The target is a DUF1918 domain-containing protein from Micrococcaceae.

Target sequence: MKFKLGDPVRVIATPSRFFDMVGAVCDVDRHHPLLPYQVTGLEGRPLWFGPNELILAEHQMEEAS

Starting binder sequence: SALEAELRPTKRRKKALIDLITPIIEVQEERVARLAARLEAEPGNEEIARELRRAKKKLADLEDQRERYRAAIEREIRRLQRRIREAQ

Predicted starting complex, target first:
Amino acid sequence: MKFKLGDPVRVIATPSRFFDMVGAVCDVDRHHPLLPYQVTGLEGRPLWFGPNELILAEHQMEEAS
Amino acid sequence: SALEAELRPTKRRKKALIDLITPIIEVQEERVARLAARLEAEPGNEEIARELRRAKKKLADLEDQRERYRAAIEREIRRLQRRIREAQ
């Protein structure tokens, strides 16, 4: 699986208003072919996403300047 | 007008979002139906019963997601239409 429970993820490939928001994976459905990841912390109730709509958020990365 | 030029792309975005999620909901409906048939064949199978409950919850989540997307864009469409009328 590309992501696991608890992973911080950023929404990247969506026409929705959730683009560029960061949340956390709160459920994984290994059997669903298209939207296996449920993400919480964006806005309102958790939403389901595909693996190509998310990337790991680099919440521990310091700004390189 | 700038408002009228924004309205058409907003309507197109509504259709695109709905067209993306609707077939996914249809696949999930089929999964629920298959699990329900399996449980009917094995009524005491708690593993199938648990899977069915999870699948039904996900179906409800996806239907809510589609409605949330639809409602938000429809509000923006109505807002644009109102402002166009007020500018005339």

All structures and binding outcomes described here are computed, and none has been measured.

## Variant 1

Binder residue D61, on helix 2, hydrogen-bonds to the target's Q38 and W48. What does D61Q do?

Prediction: The calculation finds little difference, so the parent sequence, the best design so far, stays. Glutamine keeps only the bond to W48, suggesting that neither the negative charge nor the Q38 bond is essential.

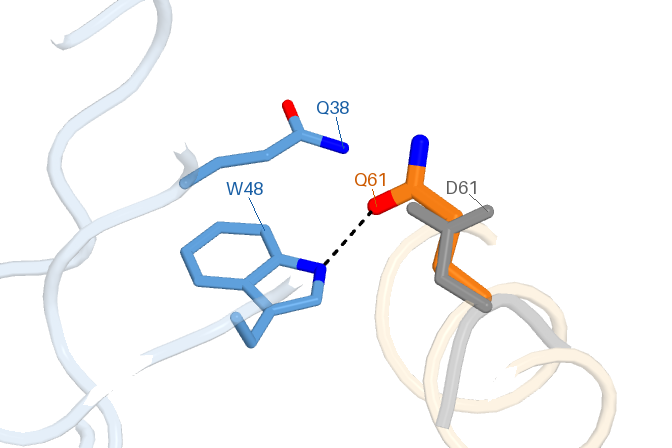
D61Q beside target Q38 and W48, with the old side chain gray, the new one orange and target residues blue. Dashes in these pictures mark polar contacts in a single prediction; the text counts only contacts that most of the models share.

## Variant 2

On helix 2, the binder's K58 lies against target D29, H32 and W48, forming a salt bridge with D29 and a hydrogen bond to the L35 backbone. How does K58V fare?

Prediction: It is predicted to impair binding severely and is dropped. No reliable pose emerges, but valine is short and uncharged, so it presumably loses both polar interactions.

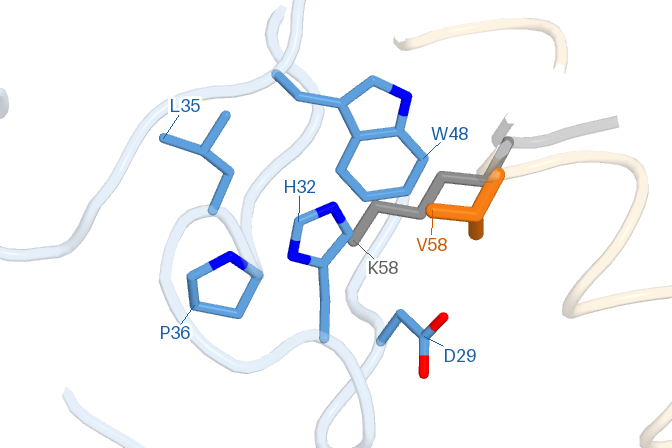
K58V with target D29, H32, L35, P36 and W48.

## Variant 3

Farther along binder helix 2, Y69 rests on target S16 and F18. What happens when K58V/Y69M changes both this residue and the lysine that pairs with target D29?

Prediction: The pair comes out far behind the parent sequence, with no dependable model of the complex. K58V alone could account for this, so the effect of methionine remains unknown.

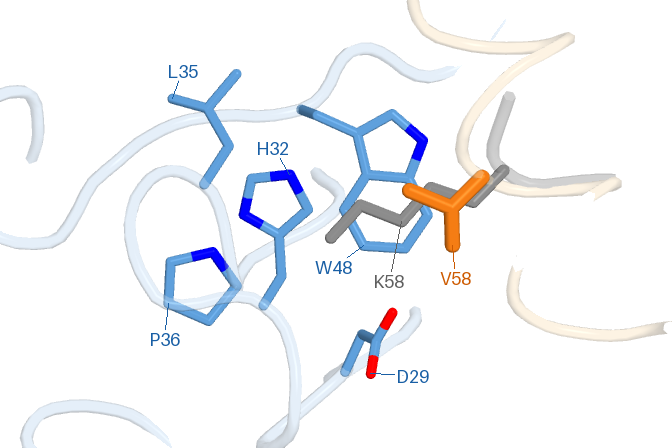
The K58V edit of this pair, among target D29, H32, L35, P36 and W48.

## Variant 4

D61L puts a hydrophobic side chain where the binder's aspartate bonds to target Q38 and W48. What follows?

Prediction: The calculation strongly disfavors the edit and cannot place the binder with confidence. Since neutral glutamine is tolerated here, the likely problem is leucine's inability to form side-chain hydrogen bonds. D61 stays.

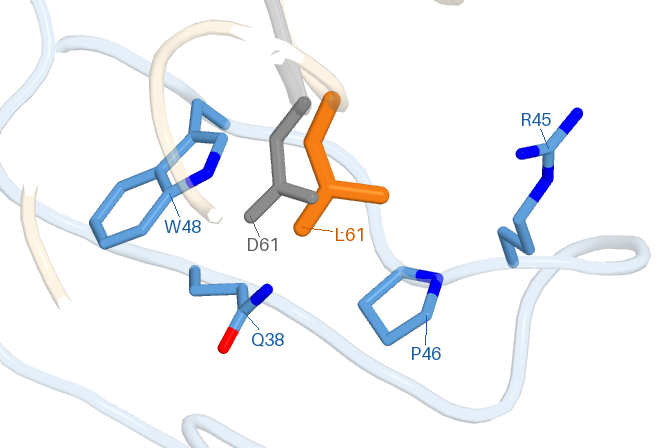
D61L near target Q38, R45, P46 and W48.

## Variant 5

K58R preserves the binder's positive charge beside target D29, H32, L35 and W48. How does arginine compare with lysine?

Prediction: Arginine falls far behind in the prediction and is not kept. There is no trustworthy pose to inspect, though its broad guanidinium group may fit poorly where lysine's compact tip reaches both D29 and the L35 backbone.

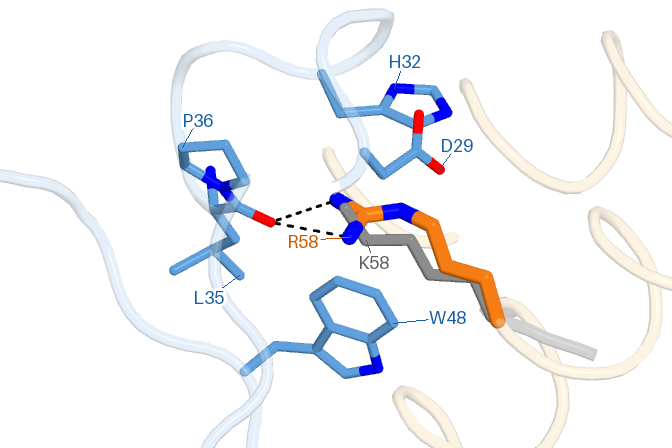
K58R surrounded by target D29, H32, L35, P36 and W48.

## Variant 6

I24, on binder helix 1, touches L34 and L35 in a target loop. What is the effect of I24A?

Prediction: The edit is predicted to improve binding greatly and enters the parent sequence. A24 still touches both leucines and adds a backbone hydrogen bond with target H32, which binder V27 now also contacts. The smaller side chain probably lets the helix settle closer to the loop. This apparently outweighs two losses, the packing of binder K58 against target D29 and the bond from binder D61 to target W48.

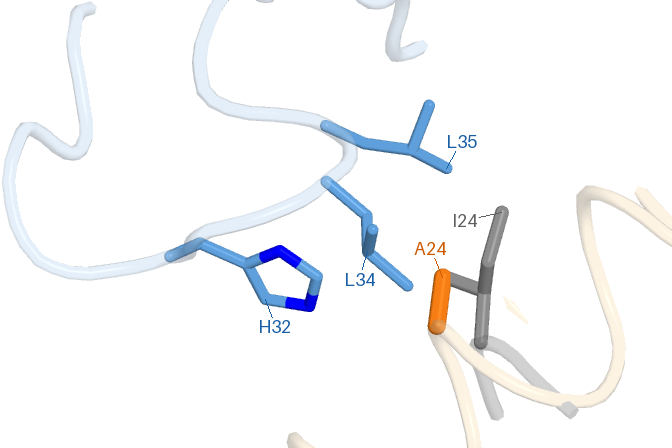
I24A facing target H32, L34 and L35.

## Variant 7

Binder R31, on helix 1, forms a salt bridge with target D29 and touches H31. Binder R68, on helix 2, bonds to the backbone of target E43 and R45, close to R45's like charge. Where does R31T/R68D land?

Prediction: It comes out about level, leaving the parent sequence unchanged. T31 has no lasting contact and D68 only grazes R45. Elsewhere, binder R54 gains a bond to the target's V28 backbone and binder D64 meets R45, while binder R13 leaves target P15. Gains and losses may cancel, or both replaced arginines may contribute little.

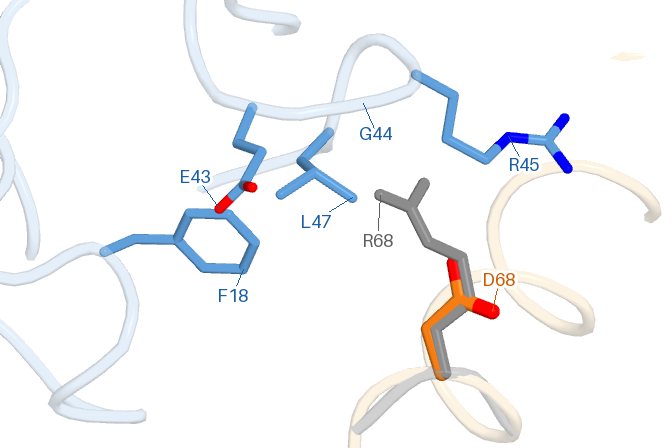
R68D with target F18, E43, G44, R45 and L47.

## Variant 8

K58Y/R68W places aromatic rings where the binder pairs with target D29 and bonds to the backbone of E43 and R45. What is the result?

Prediction: This variant is heavily disfavored by the calculation and set aside. Y58 touches target D29, H32 and W48 and keeps the L35 backbone bond, but has no salt bridge. W68 trades the backbone bonds for packing against target R17, F18 and E43. Binder Q28 replaces V27 against H32. The lost polar interactions are a plausible cause, though this variant cannot separate the two edits.

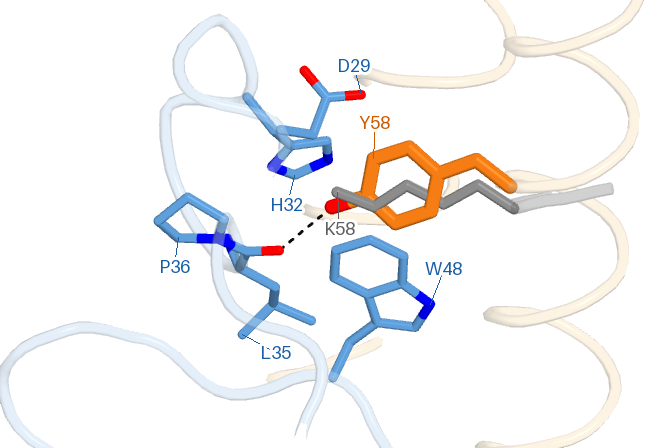
K58Y alongside target D29, H32, L35, P36 and W48.

## Variant 9

In the parent sequence, binder D61 now only brushes target Q38 and W48, while binder Y69 rests on S16 and F18. What comes of D61E/Y69E?

Prediction: The pair comes out ahead in the prediction, and both edits are carried forward. E61 hydrogen-bonds to Q38 and W48, probably because its extra methylene supplies the reach. E69 lies against target R17 and forms a salt bridge with it, despite the like charge of target E43 nearby. Binder R68 loses its bond to the target's R45 backbone. Either edit, or both, could supply the gain.

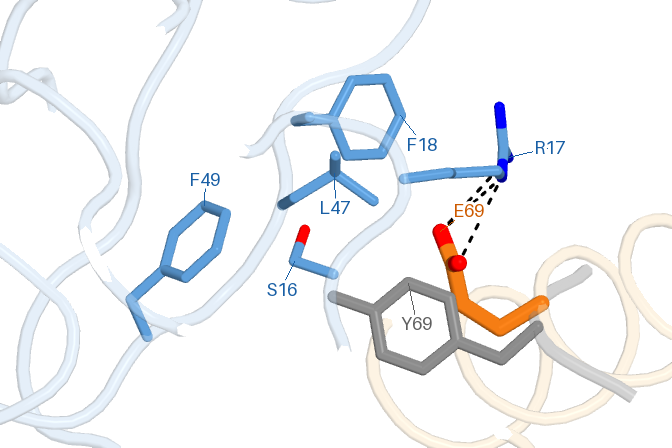
Y69E near target S16, R17, F18, L47 and F49.

## Variant 10

L17, on binder helix 1, sits against target P15. How does L17T compare?

Prediction: Predicted binding is essentially unchanged, and leucine remains. The shorter threonine hardly reaches P15, which suggests that this contact contributes little.

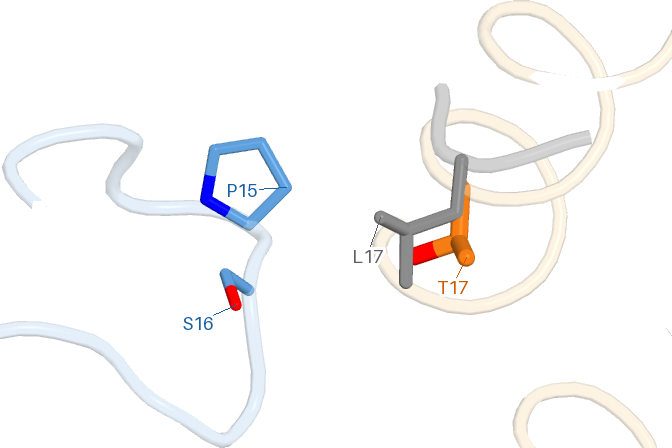
L17T beside target P15 and S16.

## Variant 11

I73, on binder helix 2, makes no consistent contact with the target. What does I73F do?

Prediction: It is favored by the calculation and joins the parent sequence. F73 packs against target R17, likely because the larger, flat ring can reach and cover part of the arginine. Binder E69 gives up its packing there but keeps the salt bridge, and binder L17 regains contact with target S16.

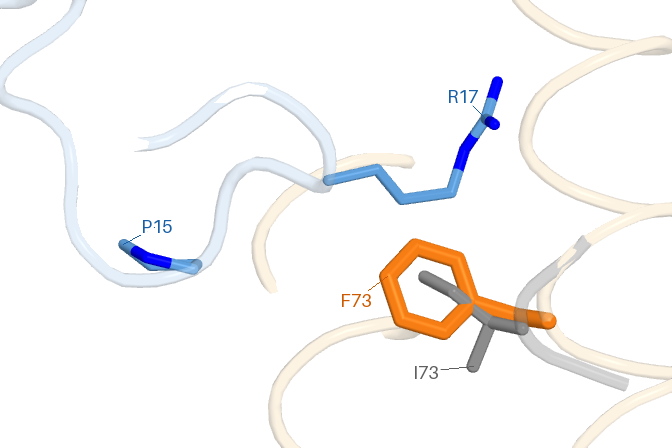
I73F with target P15 and R17.

## Variant 12

V27, on binder helix 1, contacts target H32 and P33. What happens when V27T swaps a methyl group for a hydroxyl?

Prediction: The calculation has no clear preference, so valine is retained. Threonine touches the same two residues, implying that a small branched shape matters more here than polarity.

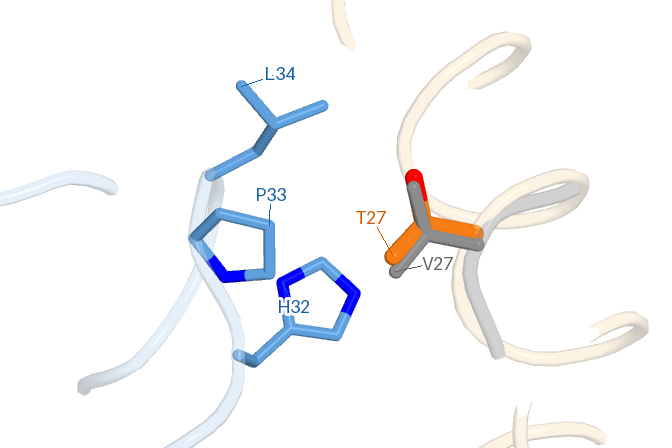
V27T next to target H32, P33 and L34.

## Variant 13

Binder K58 still pairs with target D29, touches H32 and W48, and bonds to the L35 backbone. How does K58Y fare on its own?

Prediction: Tyrosine is predicted to impair binding and is not adopted. It preserves the packing and the backbone bond but loses the salt bridge. Binder V27 also leaves H32, while binder R68 gains a bond to the target's P46 backbone. Taken with valine and arginine, this suggests that the site needs both lysine's charge and its slender shape.

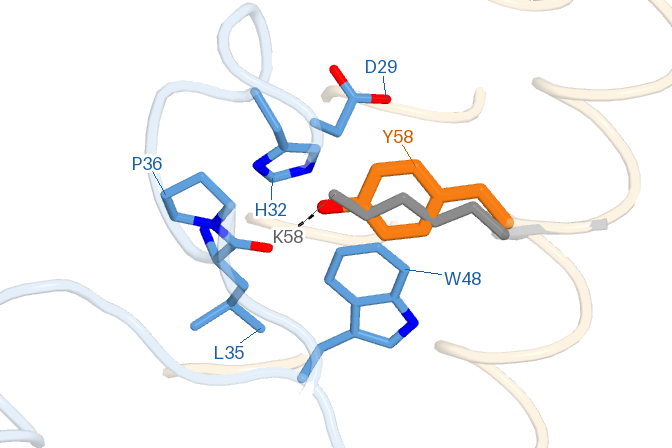
K58Y among target D29, H32, L35, P36 and W48.

## Variant 14

The binder's E69 forms a salt bridge with target R17. What is the effect of removing its charge with E69Q?

Prediction: The variant is roughly even with the parent sequence, which keeps E69. Q69 makes no stable target contact, so the salt bridge seems to add little, at least with F73 present. The gain from D61E/Y69E may therefore owe more to E61 or to removing tyrosine, though neither is tested alone.

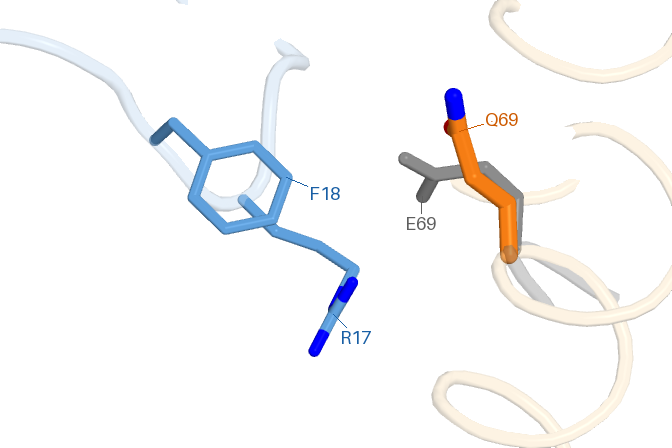
E69Q facing target R17 and F18.

## Variant 15

Binder A24 touches target L34 and L35 and makes a backbone hydrogen bond with H32. Where does A24Y land?

Prediction: It comes out far behind, and alanine stays. Y24 touches all three residues, but the hydrogen bond disappears. Binder L20 also loses target L35, and binder V27 loses H32 and P33. As with isoleucine, bulk here probably holds the helix away from the loop.

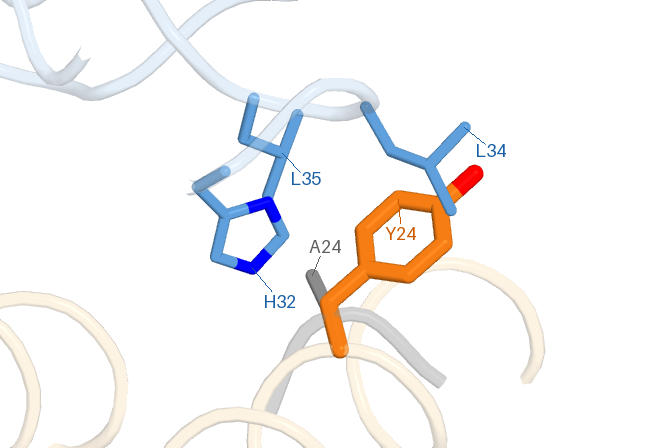
A24Y beside target H32, L34 and L35.

## Variant 16

On binder helix 1, L17 rests on target P15 and S16, while Q28 only skims D29 and H32. What follows from L17F/Q28Y?

Prediction: The pair is predicted to impair binding sharply and is discarded. Y28 bonds to D29 and packs against it and H32, but F17 finds no steady partner. Binder I21 gains contact with target L35, whereas binder R13 loses its bond to the P15 backbone and binder V27 loses target H32 and P33. The rings may unseat helix 1, though neither can be blamed individually.

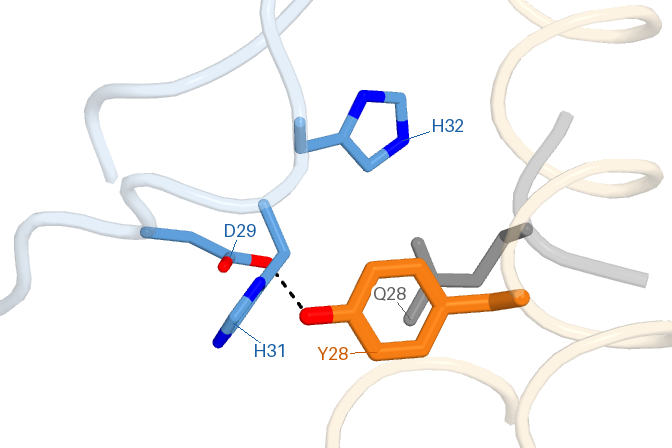
Q28Y near target D29, H31 and H32.

## Variant 17

On binder helix 2, Q65 lies against target L47 and W48 and bonds to the W48 backbone. Binder R68 now forms a salt bridge with target E43 and touches R45. What does Q65I/R68N do?

Prediction: The calculation strongly disfavors it, and the parent sequence stands. The binder adopts a different pose, with I65 just grazing target L5 and N68 making no lasting contact. Isoleucine's side chain cannot hydrogen-bond to the strand and asparagine cannot form the salt bridge, so together they may release helix 2.

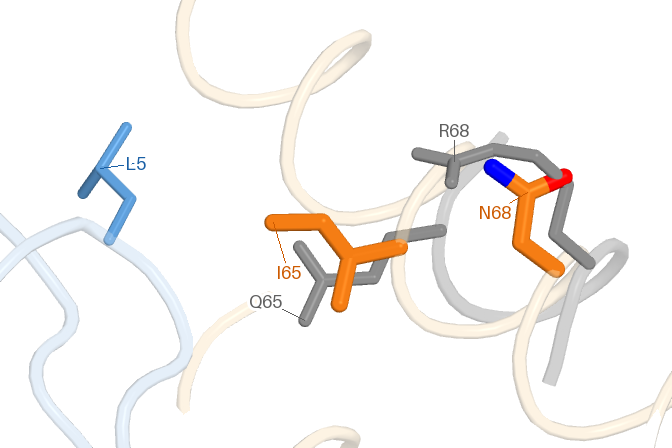
Q65I/R68N with target L5, the old binder laid onto the new pose.

## The overall best design

The best design carries I24A/D61E/Y69E/I73F and comes out far ahead of the start in the prediction, with a confidently modelled interface.

Final binder sequence: SALEAELRPTKRRKKALIDLITPAIEVQEERVARLAARLEAEPGNEEIARELRRAKKKLAELEDQRERERAAFEREIRRLQRRIREAQ

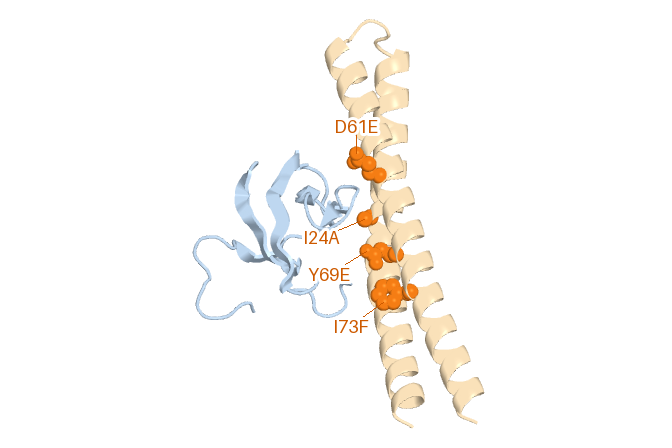
The final complex, with the target pale blue, the binder pale orange and side chains that differ from the start as orange spheres.

## What this target wants

On binder helix 1, the predictions favor a close fit to the target loop from H32 to L35, with alanine at position 24 and a small branched residue at 27. On helix 2, they favor lysine at 58 for target D29 and the L35 backbone, a hydrogen-bonding side chain such as glutamate at 61 for target Q38 and W48, and phenylalanine at 73 for target R17. Binder Q65 appears worth keeping for its bond to the target's W48 backbone, although it is only changed together with R68. Binder positions 17 and 69 tolerate threonine and glutamine, respectively.

The predictions argue against bulk at binder position 24, leucine at 61, and replacing K58, even with arginine. They also disfavor the pairs L17F/Q28Y and Q65I/R68N.